How does a binder grip a surface where small hydrophobic side chains sit among charges of both signs? That is the problem posed by this site on a conserved protein from Tepidicaulis, where a proline-rich loop leads into helices bearing valine and alanine alongside arginine, lysine, glutamate and aspartate. The binder is a nanobody of 118 residues, which meets the site with its loops CDR1, CDR2 and CDR3. Every structure and every verdict on binding here is computed, not measured.

Target sequence: MPSPIPVMAARWKEAWESLDPDRIADLYAPDAKHKSSVVARLAPEAKDNTLNGREEIRAYAKKVAGNISSFRADIIGVVTEGNKAAVEYWRVRNGEKAQRARVLELIEWEGEYLTDVRVYHE

Starting nanobody: QVKLEESGGGLVQAGGSLRLSCAASGSTSSIFRMGWFRQAPGKEREFVADISTLTGRTYYADSVKGRFTIYRDNYKNTVYLQMNSLKPEDTAVYYCNAKDYLYLRKYWGQGTQVTVSS

Predicted starting complex, target first:
Amino acid sequence: MPSPIPVMAARWKEAWESLDPDRIADLYAPDAKHKSSVVARLAPEAKDNTLNGREEIRAYAKKVAGNISSFRADIIGVVTEGNKAAVEYWRVRNGEKAQRARVLELIEWEGEYLTDVRVYHE
Amino acid sequence: QVKLEESGGGLVQAGGSLRLSCAASGSTSSIFRMGWFRQAPGKEREFVADISTLTGRTYYADSVKGRFTIYRDNYKNTVYLQMNSLKPEDTAVYYCNAKDYLYLRKYWGQGTQVTVSS
């Protein structure tokens, strides 16, 4: 039985799976924040593993797209409260299902834009 | 269930224009993106253009930028692809595609043939 998925989680999944930096950046408000330990690996200059603003997120998405050939977020479940959701998913890079990782992504939005994203990896 | 019905394909000379239509019917309230892919003989299906039904934002493949325009009607259940300055390499079956957020499903039309002769 699939749980209802908020449109913002579906948009997030679609944009990141496209690996198109412009589609990814367009999800985020101009001053949105994106925090993840992966940020430290690809953008070591970012303070506290945090990207500040749409343009930093666009530049980061370019680096991600340059380092992998495909990305899938196979959603396990979503818990939603108002304009905030926790999205649990299997991250599959380059079609390598045996190397998948379990990820929890907290997303917050206002209207049509993400404003805060925090990513937790196992 | 969502059903997609394409129309507007045909034979046209290079430099000409066509407009494709895709009408969506059924449970369409959860569709958040509609667009077009194409597949030429012996090639993989490739992205052409899409439009967000939420924001109206459009995206295009590099090979069609400046020549093709995707847009929706006021009722938001039909998308159009205006194809101008057509080239023989645009010859393909064009498929309408829709994405749904409640079921995370992709829907495809049956395809419409576009043939551009030199």
């Amino acid at each position: 039985m699939p749980s209802p998925i908020p449109v913002m989680a579906a948009r997030w999944k679609e944009a990141w799976e496209s690996l198109d930096p412009d589609r990814i950046a367009d999800l985020y408000a101009p001053d949105a924040k994106h925090k993840s330990s992966v940020v430290a690996r690809l953008a070591p200059e970012a303070k506290d593993n945090t990207l500040n603003g749409r343009e930093e997120i666009r530049a980061y998405a370019k680096k991600v797209a340059g380092n992998i050939s495909s990305f899938r977020a196979d959603i396990i479940g979503v818990v939603t409260e108002g304009n905030k959701a926790a999205v649990e998913y299997w991250r599959v890079r380059n079609g390598e299902k045996a190397q998948r990782a379990r990820v929890l992504e907290l997303i917050e939005w206002e209207g049509e834009y993400l404003t805060d994203v925090r990513v937790y990896h196992e | 269930q969502v059903k997609l019905e394409e129309s507007g394909g045909g034979l046209v000379q290079a430099g000409g224009s066509l407009r494709l239509s895709c009408a969506a019917s059924g449970s369409t309230s959860s569709i958040f993106r509609m667009g077009w892919f194409r597949q030429a003989p012996g090639k993989e299906r490739e992205f052409v253009a899409d439009i967000s039904t939420l924001t109206g934002r459009t995206y295009y493949a590099d090979s069609v930028k400046g020549r093709f325009t995707i847009y929706r009607d006021n009722y938001k259940n039909t998308v159009y692809l205006q194809m101008n300055s057509l080239k023989p390499e645009d010859t393909a079956v064009y498929y309408c595609n829709a994405k749904d957020y409640l079921y995370l499903r992709k829907y495809w039309g049956q395809g419409t043939q576009v043939t551009v002769s030199s």

Numbering is sequential along each chain, with no antibody scheme. Mutations are always in the nanobody, and each round is built on and compared with the running best, initially the starting design.

## Round 1

Q: Leu54 in CDR2 grazes target Arg11 and Glu112, while Tyr101 in CDR3 rests against target Val7. What happens with p.Leu54His and p.Tyr101Trp?

A: The variant ranks far lower and is dropped. It cannot be placed reliably on the target, so contacts cannot show whether the more polar histidine or the bulkier tryptophan is responsible.

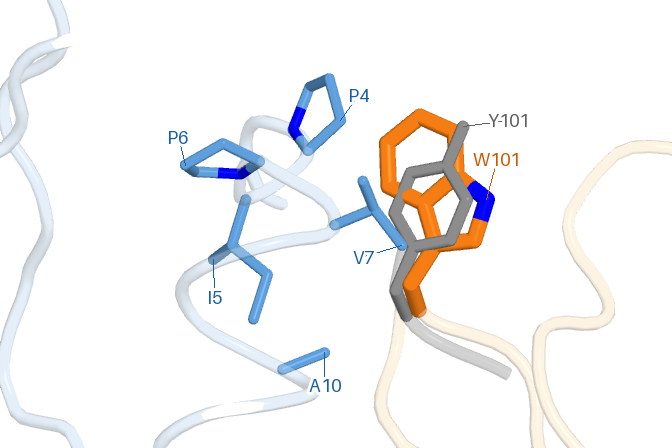
The p.Tyr101Trp mutation, with the old side chain gray, the new one orange, and target Pro4, Ile5, Pro6, Val7 and Ala10 blue. Throughout, dashed lines are the polar contacts of just the one model drawn; a bond that most other predictions lack is treated as absent in the text.

## Round 2

Q: Phe32 in CDR1 lies across target Val7, Ala10, Arg11 and Glu14. What does adding a hydroxyl through p.Phe32Tyr do?

A: It is predicted to impair binding, and Phe32 stays. Tyrosine touches the same helical residues, so the contacts do not explain the drop.

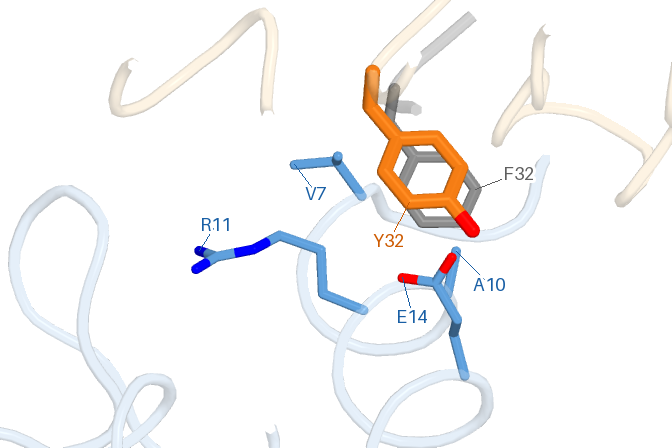
The p.Phe32Tyr mutation beside target Val7, Ala10, Arg11 and Glu14.

## Round 3

Q: What if p.Phe32Tyr, on that same helix face, comes with p.Thr55Asn in CDR2, where threonine leans on target Glu112?

A: The pair ranks about level with the running best and is not adopted. Tyr32 keeps the ring's contacts, and Asn55 adds a hydrogen bond to target Glu112. Since the tyrosine alone ranks lower, this bond from amide to carboxylate plausibly offsets its cost.

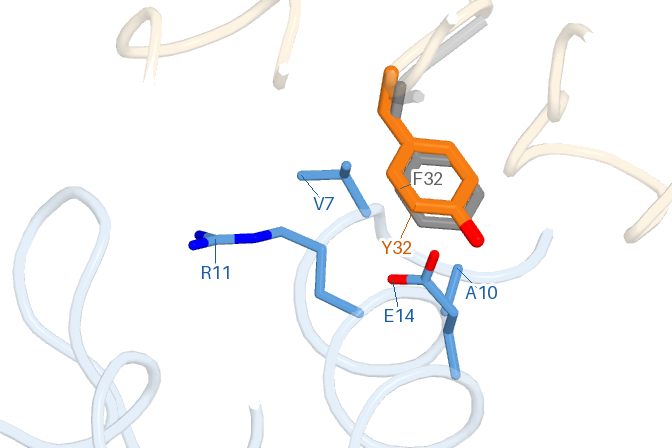
The p.Phe32Tyr mutation of this pair, with target Val7, Ala10, Arg11 and Glu14.

## Round 4

Q: Tyr59 in CDR2 lies against target Arg23 and hydrogen-bonds to target Asp26, while Tyr101 covers target Val7. How do p.Tyr59Pro and p.Tyr101Ile fare?

A: Together they are predicted to be very harmful and are discarded. No dependable complex emerges. Proline cannot supply tyrosine's hydrogen bond and may distort the backbone, but its effect cannot be separated from the isoleucine's.

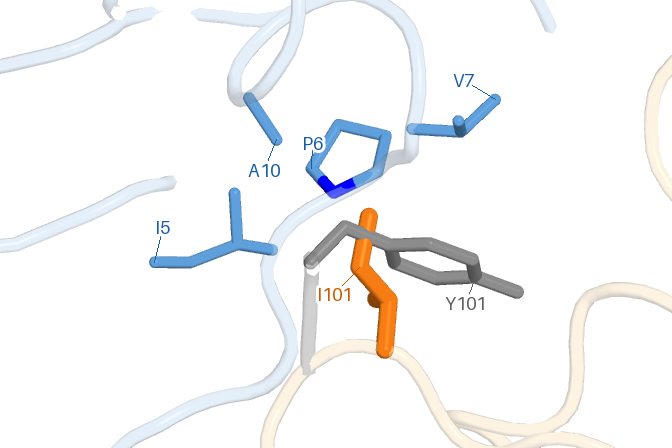
The p.Tyr101Ile mutation near target Ile5, Pro6, Val7 and Ala10.

## Round 5

Q: With p.Tyr59Thr and p.Tyr101Ser, small hydroxyl-bearing residues replace the tyrosine at target Arg23 and Asp26 and the one at target Val7. What follows?

A: The design ranks far lower, so both tyrosines remain. Its position on the target is uncertain. Shorter side chains may fail to fill the space the rings occupy, though either mutation could dominate.

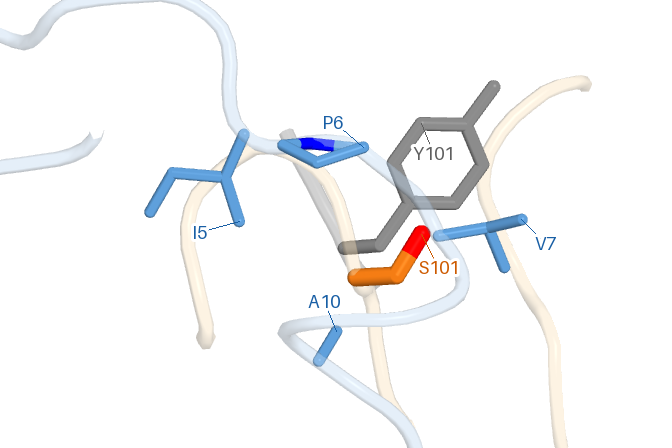
The p.Tyr101Ser mutation, overlaid on the earlier design's pose, with target Ile5, Pro6, Val7 and Ala10.

## Round 6

Q: Tyr59 meets target Arg23 and Asp26, and Leu104 in CDR3 nestles against target Ile5, Ala10 and Lys13. What comes of enlarging both with p.Tyr59Trp and p.Leu104Phe?

A: Predicted binding is severely impaired, and neither is kept. The modelled arrangement is too uncertain to read contacts from. Crowding at either position is possible, as is a cost from losing the tyrosine hydroxyl.

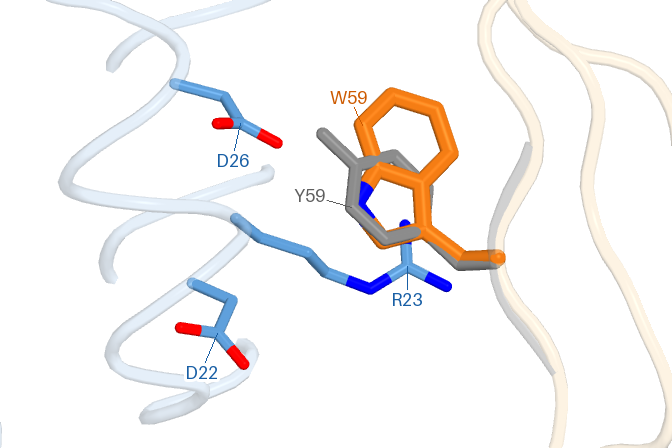
The p.Tyr59Trp mutation, overlaid on the earlier design's pose, with target Asp22, Arg23 and Asp26.

## Round 7

Q: Arg33 in CDR1 presses against target Glu14 and forms a salt bridge with it, while lying close to target Arg23. What is the effect of p.Arg33Leu?

A: It ranks higher and becomes the running best. Leu33 still touches target Glu14, giving up the salt bridge but also removing a positive charge from beside target Arg23. Relief of that repulsion probably outweighs the loss, perhaps because the binder's Lys99 already pairs with the glutamate.

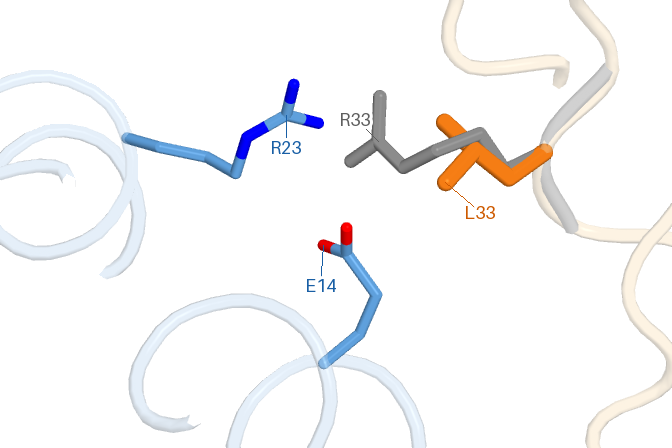
The p.Arg33Leu mutation with target Glu14 and Arg23.

## Round 8

Q: Leu33 now touches target Glu14. Asp50 in CDR2 sits near that same acid and forms a salt bridge with target Arg23. What about p.Leu33Met with p.Asp50Lys?

A: The combination is predicted to be very harmful and is set aside. It yields no trustworthy complex. Lysine would turn an attraction to target Arg23 into repulsion, a plausible cause, although the methionine may contribute.

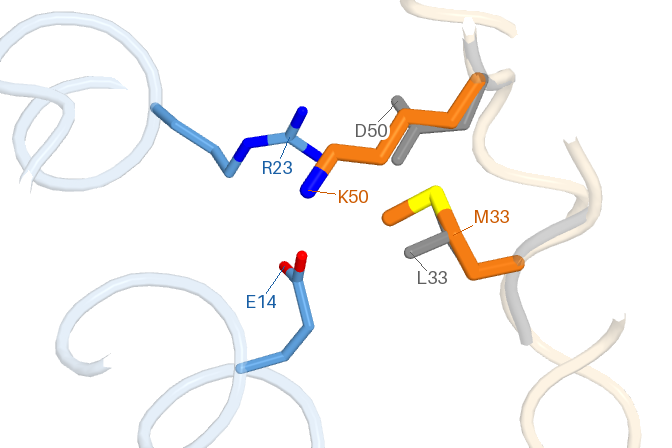
The p.Asp50Lys and p.Leu33Met mutations, overlaid on the earlier design's pose, with target Glu14 and Arg23.

## Round 9

Q: Thr55 rests on target Glu112, and Leu102 in CDR3 shares a backbone hydrogen bond with target Ile5. How do p.Thr55Asn and p.Leu102Ala fare?

A: The pair is predicted to improve binding, and both are carried forward. Asn55 hydrogen-bonds to target Glu112, and Ala102 keeps the backbone bond, which needs no long side chain. Elsewhere, Leu54 loses a contact with target Val7. A benefit from asparagine would agree with round 3, but this round cannot divide the credit.

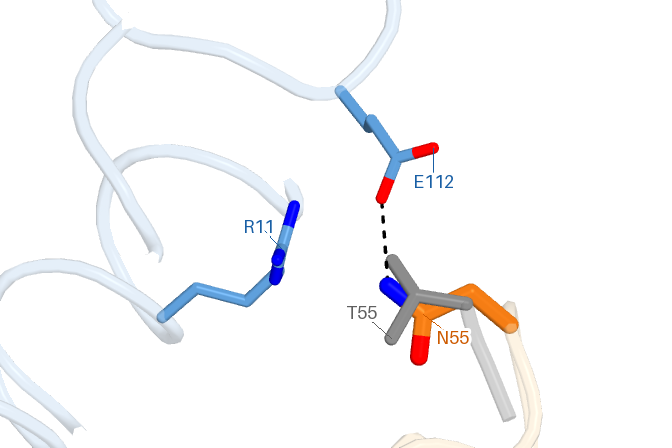
The p.Thr55Asn mutation with target Arg11 and Glu112.

## Round 10

Q: Tyr59 engages target Arg23 and Asp26, and Ala102 holds the backbone of target Ile5. What do p.Tyr59Arg and p.Ala102Arg bring?

A: They rank far lower, leaving the running best unchanged. No reliable binding geometry is found. Arg59 would bring positive charge near target Arg23, which may be unfavorable, but the effect of Arg102 is unresolved.

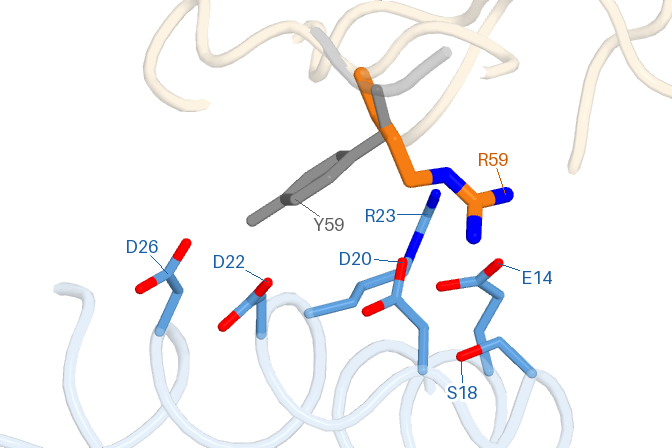
The p.Tyr59Arg mutation among target Glu14, Ser18, Asp20, Asp22, Arg23 and Asp26.

## Round 11

Q: In the running best, Arg57 in CDR2 only brushes target Asp26 and Tyr113, while Leu104 contacts target Ile5, Ala10, Lys13 and Ile75. What results from p.Arg57Trp and p.Leu104Asp?

A: The pair is predicted to be harmful and is not retained. Trp57 settles against target Asp26 and Tyr113, while Asp104 keeps target Ile5 and Lys13 but loses Ala10 and Ile75. A carboxylate in this largely hydrophobic patch is a likely cost.

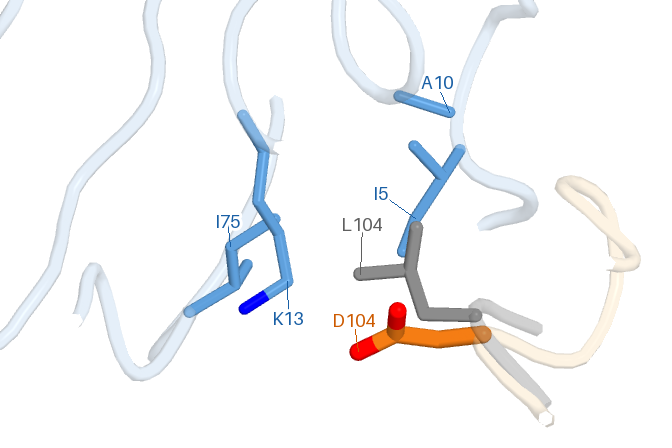
The p.Leu104Asp mutation with target Ile5, Ala10, Lys13 and Ile75.

## Round 12

Q: Phe32 spans target Val7, Ala10, Arg11 and Glu14, and Lys99 in CDR3 forms a salt bridge with that glutamate. What happens with p.Phe32Leu and p.Lys99Arg?

A: Conservative as they look, they rank far lower and are rejected. Leu32 reaches only target Ala10 and Arg11. Arg99 preserves the salt bridge but brings its charge close to target Arg23. Reduced packing and new repulsion may both matter.

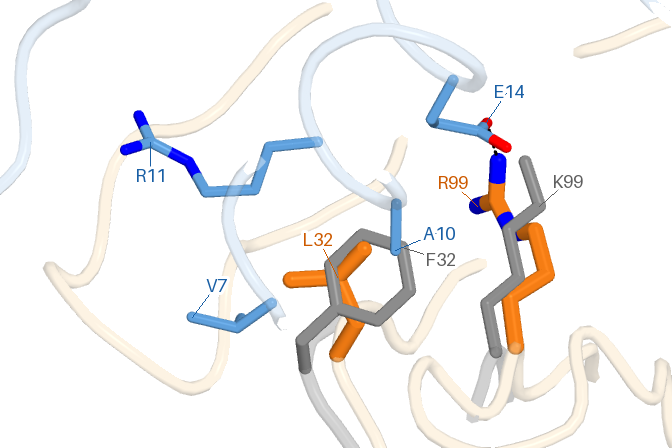
The p.Phe32Leu and p.Lys99Arg mutations with target Val7, Ala10, Arg11 and Glu14.

## Round 13

Q: Asn55 hydrogen-bonds to target Glu112, and Arg57 skims target Asp26 and Tyr113. How does the design respond to p.Asn55Gln and p.Arg57Tyr?

A: Predicted binding falls sharply, so the running best stands. The longer Gln55 still touches target Glu112 but hydrogen-bonds to target Arg11 instead. Tyr57 lies against target Asp26 and hydrogen-bonds to target Tyr113. These contacts do not readily explain so large a drop, though losing the bond to the glutamate or the positive charge near the aspartate may contribute.

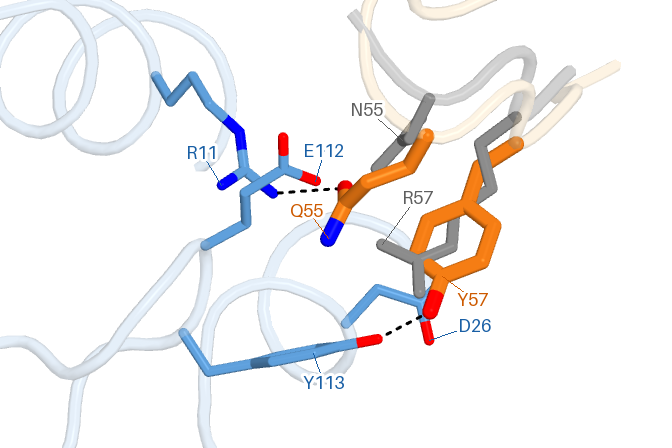
The p.Asn55Gln and p.Arg57Tyr mutations with target Arg11, Asp26, Glu112 and Tyr113.

## Round 14

Q: What does p.Leu104Asp do alone, replacing the leucine that sits among target Ile5, Ala10, Lys13 and Ile75?

A: It ranks lower, and leucine stays. As in round 11, aspartate loses target Ala10 and Ile75, and it touches target Lys13 without forming a salt bridge. Despite that nearby positive charge, the patch appears to prefer a nonpolar partner.

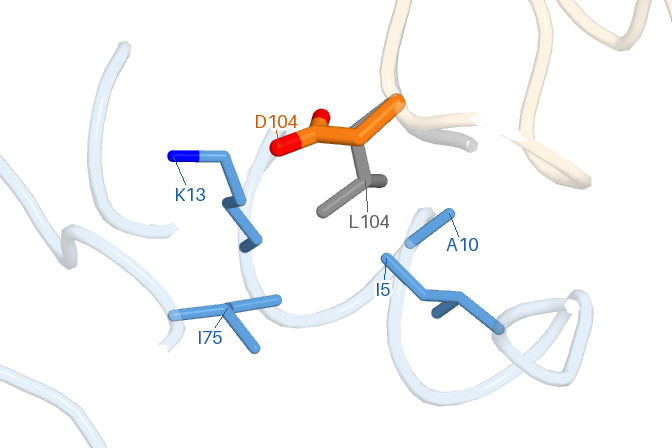
The lone p.Leu104Asp mutation beside target Ile5, Ala10, Lys13 and Ile75.

## Round 15

Q: Phe32 covers target Val7, Ala10, Arg11 and Glu14, whereas Asp100 in CDR3 has no lasting contact with the target. What comes of p.Phe32Tyr with p.Asp100Glu?

A: The pair is predicted to be helpful, and both join the running best. Tyr32 retains target Val7, Ala10 and Arg11 but not Glu14. Glu100 makes no consistent contact either, while Ala102 now touches target Pro4. A small shift of CDR3 is one possible explanation. Because tyrosine alone ranks lower in round 2, the gain may depend on Glu100 or on the mutations adopted since.

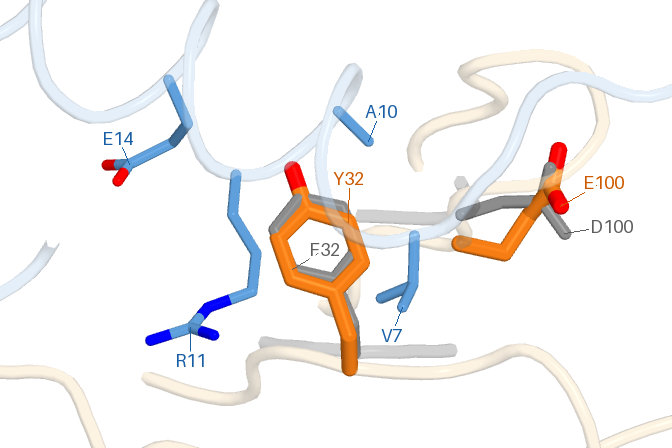
The p.Phe32Tyr and p.Asp100Glu mutations with target Val7, Ala10, Arg11 and Glu14.

## Round 16

Q: Tyr59 still lies along target Arg23 and hydrogen-bonds to target Asp26. What is the effect of p.Tyr59Thr by itself?

A: It is predicted to impair binding greatly and is discarded. Thr59 hydrogen-bonds to target Arg23, but the packing against that residue and the bond to target Asp26 are gone. Tyrosine probably suits this spot because its ring both covers the arginine and carries a hydroxyl out to the aspartate.

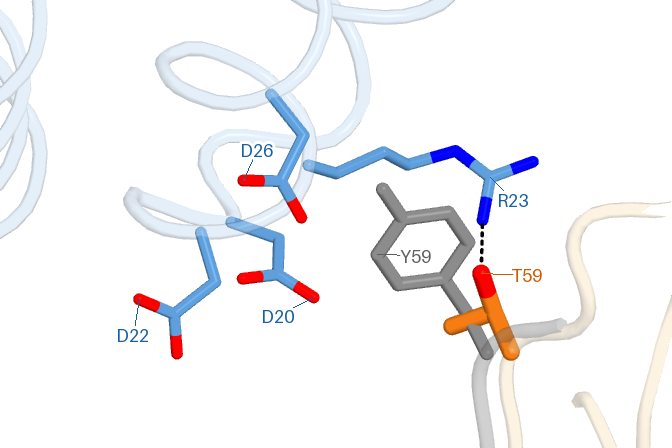
The p.Tyr59Thr mutation with target Asp20, Asp22, Arg23 and Asp26.

## Round 17

Q: Tyr32 rests on target Val7, Ala10 and Arg11, and in the current running best Arg57 forms a salt bridge with target Asp26. How do p.Tyr32Glu and p.Arg57Tyr fare?

A: This variant ranks far lower and goes no further. Its placement is unreliable, so new contacts are unknown. Putting a charge against valine and alanine could be costly, as could removing the salt bridge.

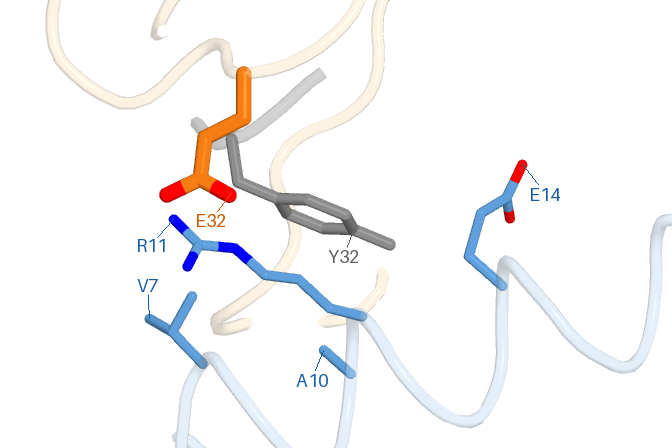
The p.Tyr32Glu mutation with target Val7, Ala10, Arg11 and Glu14.

## Round 18

Q: What happens when p.Tyr32Ile swaps the ring lying on target Val7, Ala10 and Arg11 for a branched aliphatic side chain?

A: The swap is predicted to be harmful, and Tyr32 remains. Ile32 reaches only target Ala10, although Leu54 picks up contact with target Arg11. Hydrophobicity alone seems insufficient here, probably because a broad ring covers more of the helix.

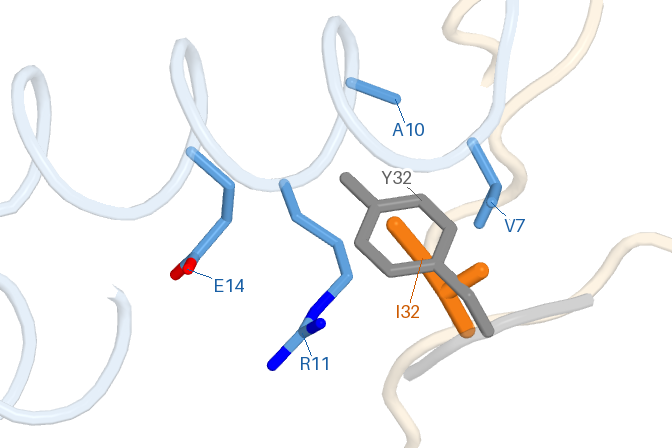
The p.Tyr32Ile mutation with target Val7, Ala10, Arg11 and Glu14.

## Round 19

Q: Tyr32 contacts target Val7, Ala10 and Arg11, while Ala102 touches target Pro4 and bonds to the backbone of target Ile5. What follows from p.Tyr32Arg and p.Ala102Ser?

A: The design ranks far lower, and neither mutation is kept. No convincing complex is modelled. Arg32 might be repelled by target Arg11, and serine might suit the proline less well, but neither idea is tested separately.

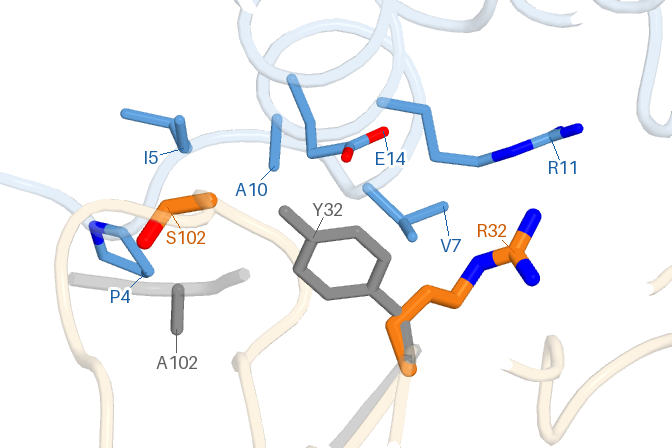
The p.Tyr32Arg and p.Ala102Ser mutations, overlaid on the earlier design's pose, with target Pro4, Ile5, Val7, Ala10, Arg11 and Glu14.

## The resulting design

The overall best is the design from round 15, which differs from the start by p.Phe32Tyr, p.Arg33Leu, p.Thr55Asn, p.Asp100Glu and p.Leu102Ala. It ranks far higher than the starting nanobody, and its interface is predicted with confidence.

Final nanobody: QVKLEESGGGLVQAGGSLRLSCAASGSTSSIYLMGWFRQAPGKEREFVADISTLNGRTYYADSVKGRFTIYRDNYKNTVYLQMNSLKPEDTAVYYCNAKEYAYLRKYWGQGTQVTVSS

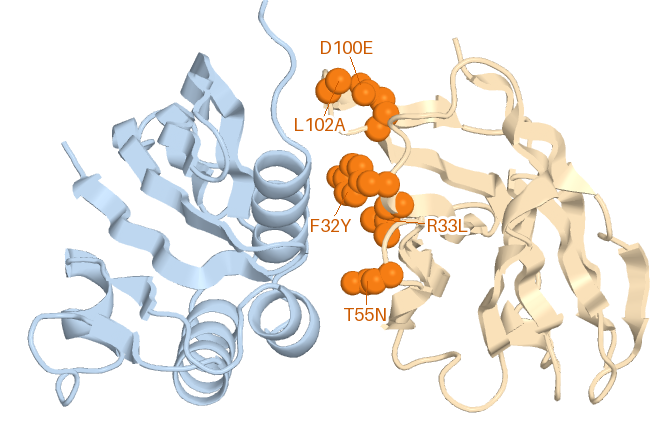
The whole final complex, with the target pale blue, the binder pale orange, and side chains that differ from the start as orange spheres.

## What this target wants

Along the target's opening loop and first helix, the predictions favor nonpolar coverage. That means an aromatic ring at binder position 32 over target Val7, Ala10 and Arg11, with the choice of phenylalanine or tyrosine depending on context, and leucine at 104 against target Ile5, Ala10 and Lys13. Alanine suffices at 102, where the backbone makes the hydrogen bond. The binder's Tyr101 and Tyr103 cover target Val7 and Pro4, though neither is tested alone.

On the charged side, the predictions favor tyrosine at binder position 59, spanning target Arg23 and Asp26, a neutral leucine at 33, and probably asparagine at 55 for target Glu112. The best design also keeps salt bridges from Asp50 to target Arg23, Arg57 to target Asp26, and Lys99 to target Glu14, although these binder residues are only ever changed alongside another.

The single mutations argue against threonine at 59, isoleucine at 32 and aspartate at 104. More broadly, the predictions favor keeping the aromatic rings that cover this surface and avoiding extra positive charge beside target Arg23, even when that charge offers a salt bridge to target Glu14.